The starting design is a nanobody modelled against a STAS/SEC14 domain-containing protein from Flavobacteriaceae. Nothing here is measured in a lab: the structures and the effect of each mutation all come from computer prediction.

Target sequence: MIHSLTNNLLAVHELDIGVFRFYPNLVISEIKEGTVVTFEKALPLFSIGMEYYDMDTSLVYISDRKNSYSIDPTLHMEAKEIFSNLIGYGVVAYNEMSRKIAALEQKFVACPMGVFNSLDEAKIWAQDLLK

Starting nanobody: QVQLQESGGGLVQAGGSLRLSCAASGNSTSNLFTGWYRQAPGKEREFVAGIYGEATYYADSVKGRFTISRDNAKNTVYLQMNSLKPEDTAVYYCAANDIRGRKKYWGQGTQVTVSS

Folding the sequences together gives this model.
């Protein structure tokens, strides 16, 4: 039986760029509409992640893209350098534009990436990566 | 090496103000993501406000009420807390973070208590 990664919520952080839910091996984000996510904008997120996840903890990140936003493409490489324990980057996309953006991001993502139609699908994928 | 010392905590009535200071000794914090975190009983430590270079960052719960600033000559970061609410009651910790180097420096914490 696959154990749910979301049974033990550590914290919810409402940051300027969005809402972040932290679990023992998983972060789920919902970024605010119209945000441009850069390294500087992500500093609070990285600071919090450094508190919860040591380098021995395998980590999956899921972007739940209920809103439209953009990411500086170099952020993916920078995030992987800071969190070398990141083993998966999942995107939940609800429209064709979001799916196209995710496909473009794939060129910059330095770990396994998945694009899904629902958060439940992304969570199942994350559980499989963490086995 | 950075050592951090918080000051300015205490007891204040709801609607009141406090100013926290975080004095750093050793290396300058101007190149670090420096700021304030708080921990209420039974809760995880949460981000409050931060400063990096000239950029400032706030949790949604404190926007418009709290202001972070820096005096580089004194190597000190300040948190001006206005319109305080009982839910702001917590131990406030100063931290300086070398994000790219994955190094964190923490202060000892200062208690802020907001009575109704």
């Amino acid at each position: 039986m696959i154990h749910s990664l979301t049974n033990n919520l550590l914290a919810v952080h409402e940051l300027d760029i969005g809402v972040f839910r932290f679990y023992p091996n998983l972060v789920i984000s919902e970024i605010k509409e119209g945000t441009v996510v850069t390294f500087e904008k992500a500093l609070p997120l990285f600071s919090i992640g450094m508190e919860y996840y040591d380098m021995d903890t395998s980590l999956v990140y899921i972007s739940d893209r209920k809103n439209s936003y953009s990411i500086d493409p170099t952020l993916h490489m920078e995030a992987k350098e800071i969190f070398s324990n990141l083993i998966g980057y999942g995107v939940v996309a609800y429209n064709e534009m979001s799916r196209k953006i995710a496909a473009l991001e794939q060129k910059f993502v330095a770990c396994p990436m998945g694009v899904f139609n629902s958060l439940d699908e992304a969570k199942i994928w994350a559980q499989d990566l963490l086995k | 090496q950075v050592q951090l010392q918080e000051s300015g905590g205490g007891l204040v009535q709801a609607g009141g103000s406090l100013r926290l200071s975080c004095a750093a000794s050793g290396n300058s914090t101007s190149n670090l993501f420096t700021g304030w975190y708080r921990q209420a009983p039974g809760k995880e430590r949460e981000f409050v406000a931060g400063i990096y270079g000239e950029a400032t960052y706030y949790a949604d719960s404190v926007k418009g009420r709290f202001t972070i600033s820096r005096d580089n000559a004194k190597n000190t970061v300040y948190l001006q807390m206005n319109s305080l609410k009982p839910e702001d009651t917590a131990v406030y910790y100063c931290a300086a973070n070398d994000i790219r180097g994955r190094k964190k420096y923490w202060g000892q914490g200062t208690q802020v208590t907001v009575s109704s």

Numbering runs sequentially along each chain rather than following an antibody scheme. The nanobody lies along the target helix that runs from Phe39 to Tyr52. Its Phe33, Tyr52, Tyr57 and Ile99, drawn from all three CDR loops, rest against that helix, while its Arg100 and Arg102 reach toward the target's Glu78 and Ile82. The framework takes part too, with Phe47 lying on the target's Leu15, Pro44 and Ile48, and Arg45, Asp60 and Lys63 pairing with the target's Glu51, Lys32 and Asp16 respectively. Each step is compared with the working design, the best one up to that point.

What does Tyr57Asp do in CDR2?

Predicted affinity stays about level, and the working design is unchanged. The tyrosine packs on the target's Glu40 and Pro44 and hydrogen-bonds to the Glu40 backbone. Aspartate keeps only the Pro44 contact and sits near the like-charged target Asp16. The binder's Arg45 also loses its salt bridge, while its Ala55 settles against Glu40, which may make up for some of these losses.

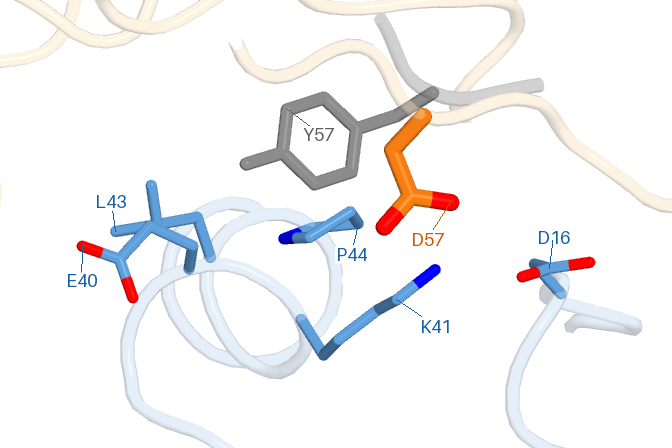
Tyr57Asp near the target's Asp16, Glu40 and Pro44, with the old side chain gray, the new one orange and target residues blue. Dashes in these pictures mark polar contacts in a single prediction; some don't hold up in repeat predictions, and the text doesn't count them.

How does Arg100Asn in CDR3 fare?

It is predicted to bind far worse and is dropped. Arginine lays its long side chain on the target's Phe39 and forms a salt bridge with Glu78. The variant has no reliable placement on the target, but a short, neutral asparagine probably lacks both the reach and the charge for that job.

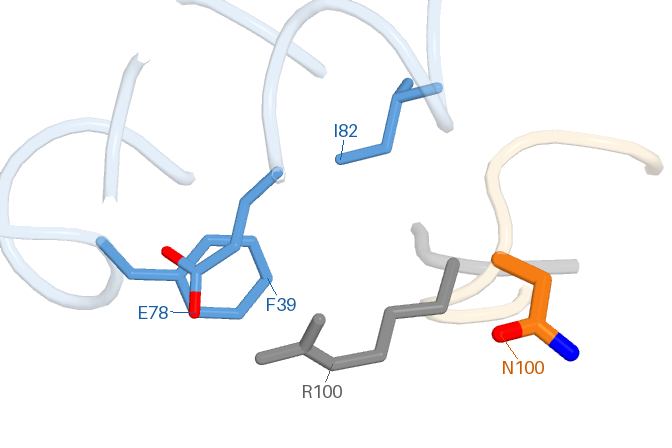
Arg100Asn with the target's Phe39, Glu78 and Ile82.

What happens with Asp98Phe, in the same loop?

It ranks about the same and is not kept. Aspartate only grazes the target's Met50, and phenylalanine finds no lasting contact, so the added hydrophobic ring has nothing to pack against. The binder's Arg45 again loses its salt bridge to the target's Glu51, with no clear effect on the ranking.

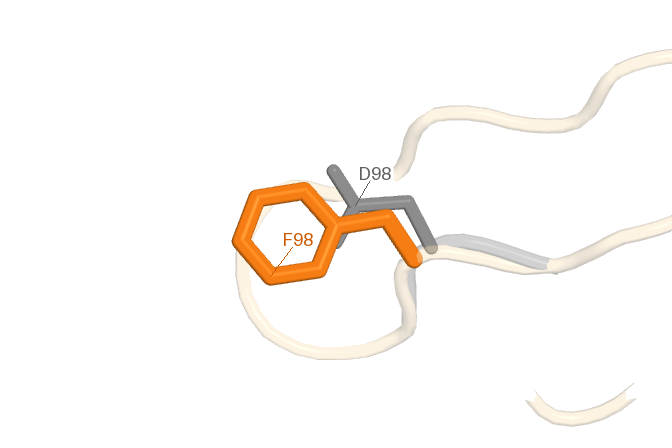
Asp98Phe, with no target residue near enough to draw.

What about Phe33Asn in CDR1?

Predicted affinity falls sharply, so phenylalanine stays. Its ring covers the target's Leu43, Pro44 and Ser47, a largely nonpolar stretch of the helix. With asparagine the complex cannot be modelled with confidence, plausibly because a small polar amide is a poor cover for that surface.

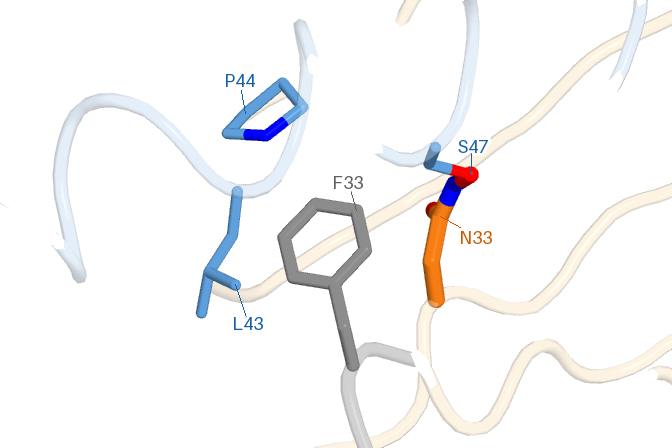
Phe33Asn with the target's Leu43, Pro44 and Ser47.

How does Ile99Trp in CDR3 compare?

It comes out far behind in the prediction and is discarded. Isoleucine nestles among the target's Leu43, Phe46, Ser47 and Ile82. Tryptophan is hydrophobic as well, but it yields no dependable binding geometry, which suggests that its double ring is too bulky for the space.

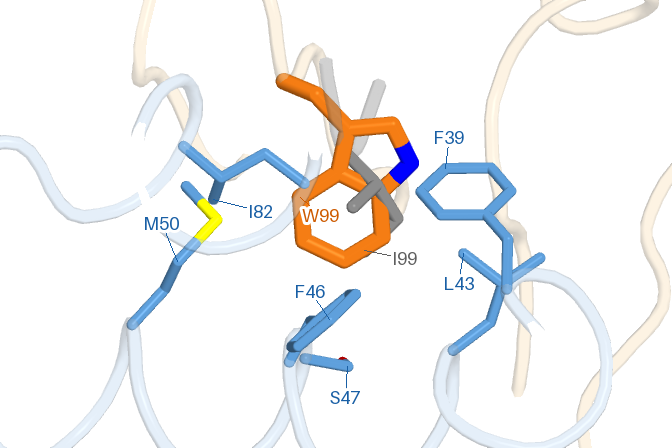
Ile99Trp among the target's Phe39, Leu43, Phe46, Ser47, Met50 and Ile82.

What comes of Arg100Tyr?

This variant is expected to be a much weaker binder, and arginine remains. An aromatic ring could in principle pack on the target's Phe39, but it cannot replace the salt bridge to Glu78. The variant's position on the target is too uncertain to show whether even that packing survives.

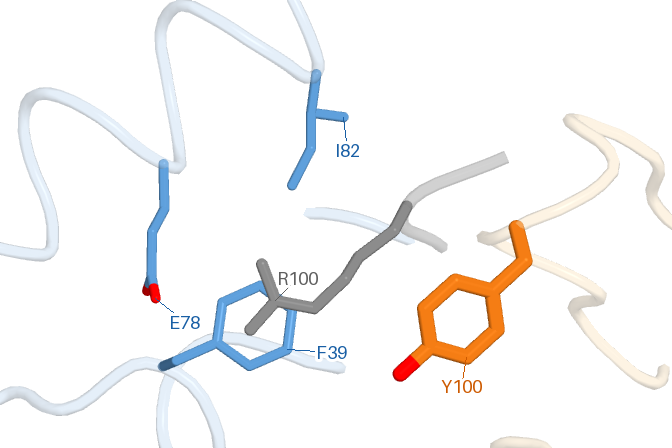
Arg100Tyr laid onto the earlier design's pose, with the target's Phe39, Glu78 and Ile82.

What does Gly53Glu do in CDR2?

It is predicted to bind better and becomes the working design. Glycine has no steady contact with the target, and glutamate merely brings its negative charge close to the target's Glu40, which would ordinarily be unfavorable. The contacts do not explain the gain. Replacing a flexible glycine might steady the loop, but that is conjecture.

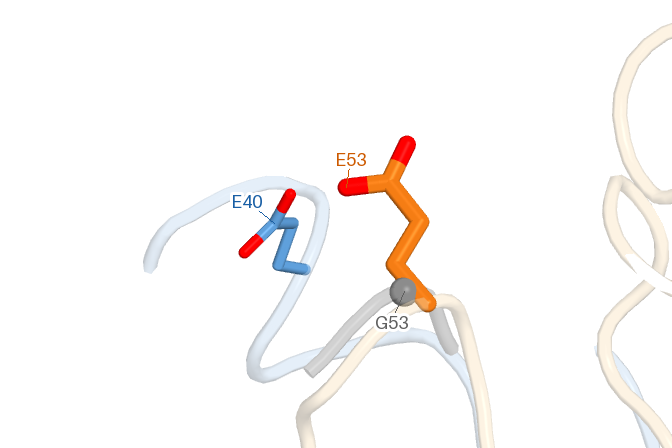
Gly53Glu beside the target's Glu40.

With Glu53 in place, how does Ile99Asn fare?

It ranks far lower and is set aside. Asparagine is close to isoleucine in size, yet the prediction finds no convincing way to dock it. The likely cost is putting a polar amide where a hydrocarbon side chain packed against the target's Leu43, Phe46 and Ile82.

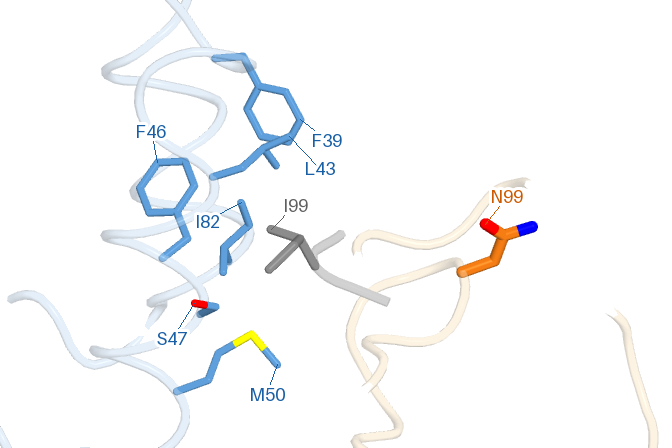
Ile99Asn laid onto the earlier design's pose, with target residues including Leu43, Phe46 and Ile82.

And Ile99Asp?

Predicted affinity again falls steeply, and isoleucine is retained. No trustworthy complex emerges here either. A carboxylate in the same hydrophobic patch of the target would have to shed water with no positive partner to compensate, which is probably too costly.

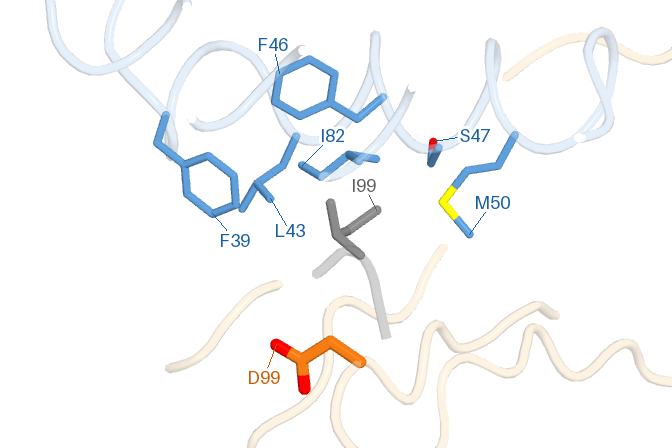
Ile99Asp laid onto the earlier design's pose, with target residues including Leu43, Phe46 and Ile82.

Where does Arg100His rank?

It ranks lower, though less severely than the other replacements for this arginine, and is not adopted. Histidine still packs on the target's Phe39, but the salt bridge to Glu78 is gone. Since histidine is shorter and mostly uncharged at neutral pH, the result suggests that packing alone falls short and the charge pair matters.

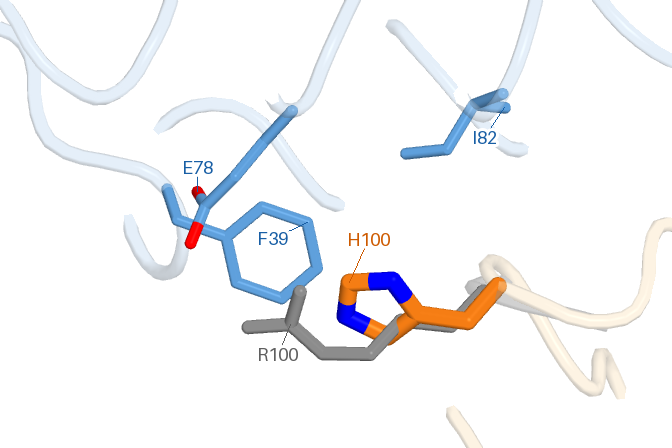
Arg100His with the target's Phe39, Glu78 and Ile82.

What is the effect of Tyr57Arg?

It is predicted to bind much worse, so tyrosine stays. A positive charge might seem a good match for the target's Glu40, yet the variant cannot be placed with any certainty. Losing the ring's contacts with Glu40 and Pro44 is not a sufficient explanation, since aspartate was tolerated earlier. Arginine's length, or its charge near the target's Lys41, may be the difficulty.

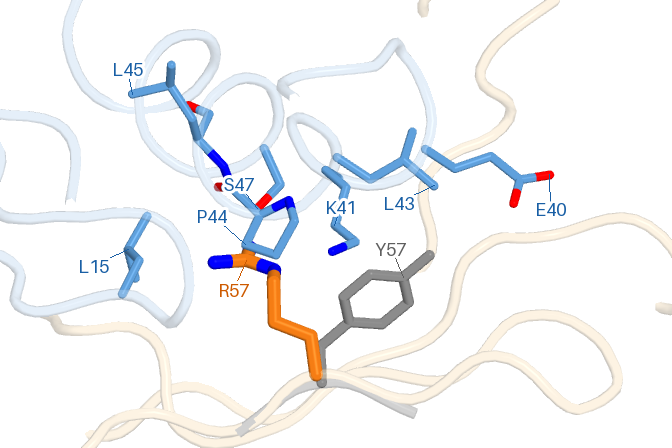
Tyr57Arg laid onto the earlier design's pose, with target residues including Glu40, Lys41 and Pro44.

How does Asp98Gln turn out?

It comes out behind in the prediction and is left out. Aspartate only brushes the target's Met50, and glutamine holds no steady contact at all. Phenylalanine also lacked contacts here and made little difference, so the interface offers no explanation for this drop.

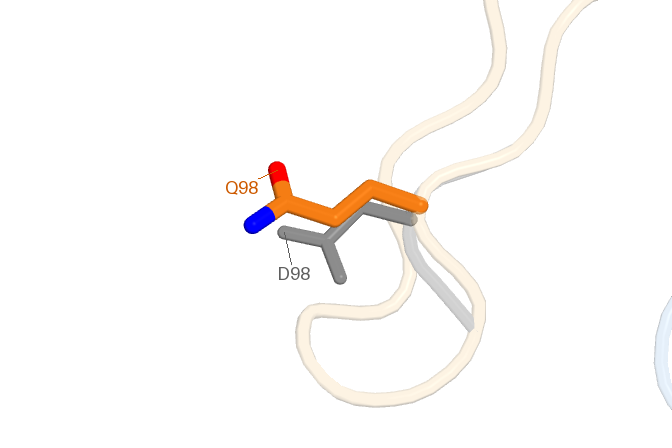
Asp98Gln, with no target residue near enough to draw.

What does Tyr57His bring?

It is expected to be a weaker binder and is not carried forward. Histidine preserves the hydrogen bond to the target's Glu40 backbone and the contact with Pro44, but packs on Lys41 in place of Glu40. Aspartate gave up more without a penalty, although that was before Glu53 was added, so no simple contact rule accounts for this position.

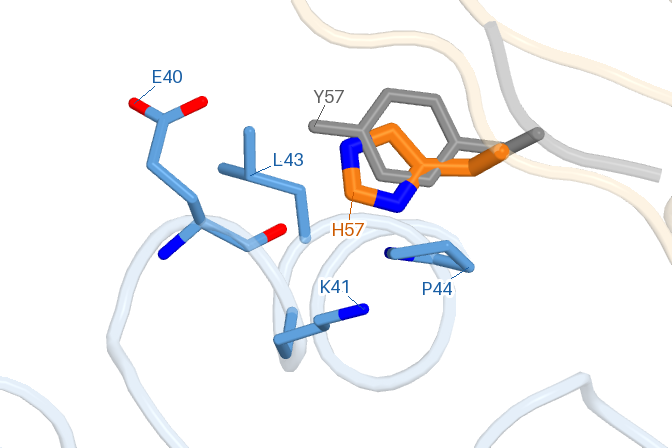
Tyr57His with the target's Glu40, Lys41, Leu43 and Pro44.

How about Ile99Phe?

Predicted affinity falls, and the working design keeps isoleucine. Phenylalanine touches the target's Leu43, Phe46, Ser47 and Ile82 as before, and adds Met50. Its binder neighbors rearrange: Asn97 packs on Ser47 and hydrogen-bonds to it, while Arg100 gains a salt bridge to the target's Glu81 but leaves Phe39. The larger ring seems to be accommodated only by shifting the loop, so extra contacts need not mean a better fit.

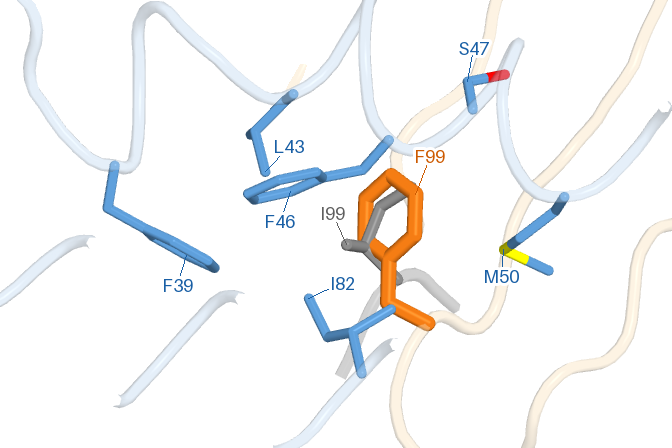
Ile99Phe among the target's Phe39, Leu43, Phe46, Ser47, Met50 and Ile82.

What happens with Lys104Arg in CDR3?

Predicted affinity rises sharply, and the mutation joins Glu53 in the working design. Lysine only skims the target's Ser47, Met50 and Glu51. Arginine packs on Met50 and Glu51, forms a salt bridge with Glu51 and hydrogen-bonds to the Ser47 backbone. The charge is unchanged, so the gain probably comes from the longer reach and the flat guanidinium group, which can donate hydrogen bonds in several directions. Elsewhere the binder's Glu44 now packs on the target's Tyr52, and its Ile99 slips away from the target's Ile82.

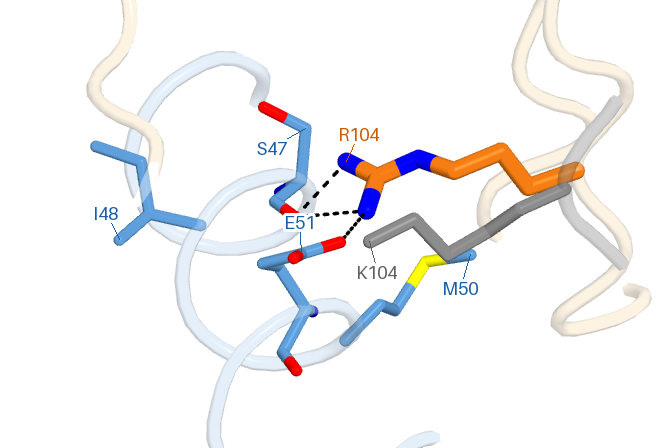
Lys104Arg with the target's Ser47, Ile48, Met50 and Glu51.

With Arg104 in place, what does Ile99Leu do?

It ranks far lower and is rejected. In the working design, isoleucine now rests on the target's Phe39, Leu43, Phe46 and Ser47. Leucine keeps Phe46 and Ser47 but trades Phe39 and Leu43 for Met50. The framework shifts too: Glu44 loses the target's Leu10 and Tyr52, Arg45 loses a backbone hydrogen bond to that tyrosine, and Asp60 approaches the like-charged target Asp16. Leucine has the same size as isoleucine but branches farther from the backbone, so exact shape appears to matter.

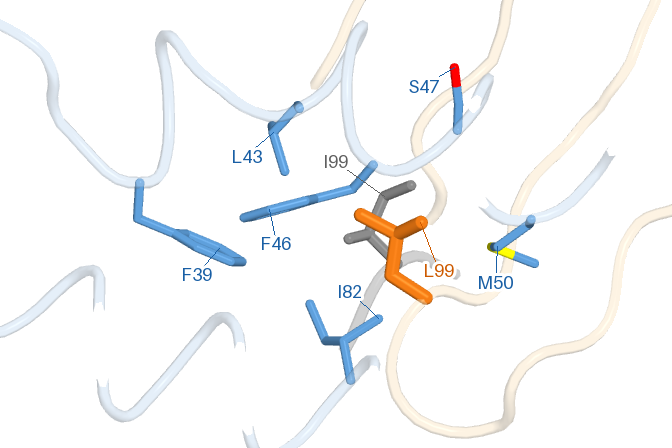
Ile99Leu among the target's Phe39, Leu43, Phe46, Ser47, Met50 and Ile82.

How does Arg102Val in CDR3 fare?

It is expected to be a far weaker binder, and arginine stays. The long side chain lies against the target's Met50, Met55 and Phe83, and hydrogen-bonds to the backbone at the target's Tyr53 and Ile82. Valine leaves the binding arrangement unresolved. It is probably too short to span this site, and its side chain cannot form hydrogen bonds.

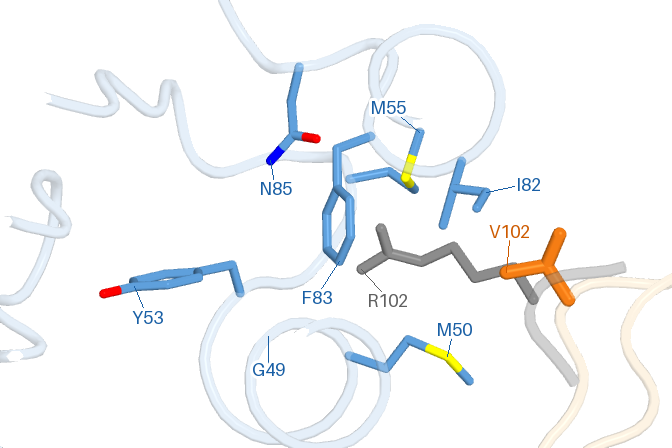
Arg102Val laid onto the earlier design's pose, with target residues including Met50, Tyr53, Met55, Ile82 and Phe83.

What comes of Tyr58Arg in CDR2?

It is predicted to bind about as well and is not taken up. Tyrosine makes only glancing contact with the target's Leu15 and Asp16. Arginine just brushes Asp16 without forming a salt bridge, so an opposite charge at this edge of the interface seems to add little.

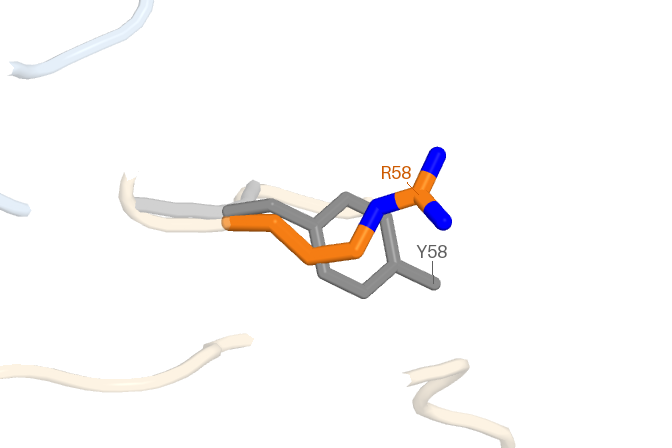
Tyr58Arg, with no target residue near enough to draw.

The best design overall carries Gly53Glu + Lys104Arg. It is predicted to bind far better than the starting nanobody, and its interface is modelled with confidence.

Final nanobody: QVQLQESGGGLVQAGGSLRLSCAASGNSTSNLFTGWYRQAPGKEREFVAGIYEEATYYADSVKGRFTISRDNAKNTVYLQMNSLKPEDTAVYYCAANDIRGRKRYWGQGTQVTVSS

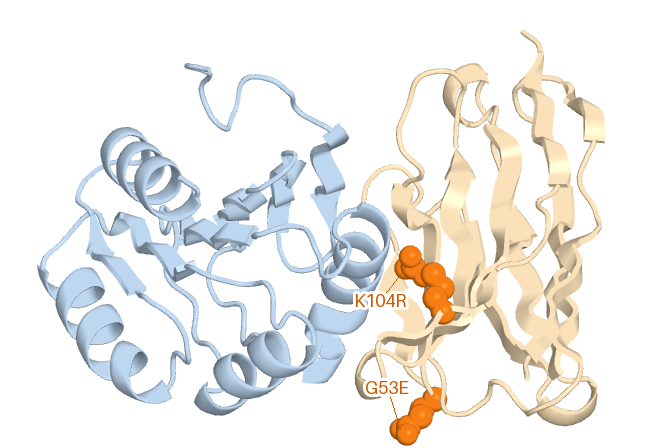
The whole final complex, with the target pale blue, the binder pale orange and the side chains that differ from the start as orange spheres.

So what does this target want from a binder?

The predictions favor closely fitted hydrophobic cover for the target helix around Leu43, Pro44, Phe46 and Ser47, supplied by the binder's Phe33 and Ile99. Around that core they favor arginines in CDR3: Arg100 for the target's Phe39 and Glu78, Arg102 for Met50, Met55, Phe83 and the nearby backbone, and Arg104 for Ser47, Met50 and Glu51. Each combines packing with a salt bridge or hydrogen bonds. In CDR2 they favor Glu53, for reasons the contacts leave open, and nothing tried improves on Tyr57. Binder positions 58 and 98 have little contact with the target and offer no predicted gain.

The changes to avoid, by these predictions, are polar side chains at binder positions 33 and 99, bulkier or differently branched ones at 99, shorter or uncharged ones in place of the CDR3 arginines, arginine or histidine at 57, and glutamine at 98.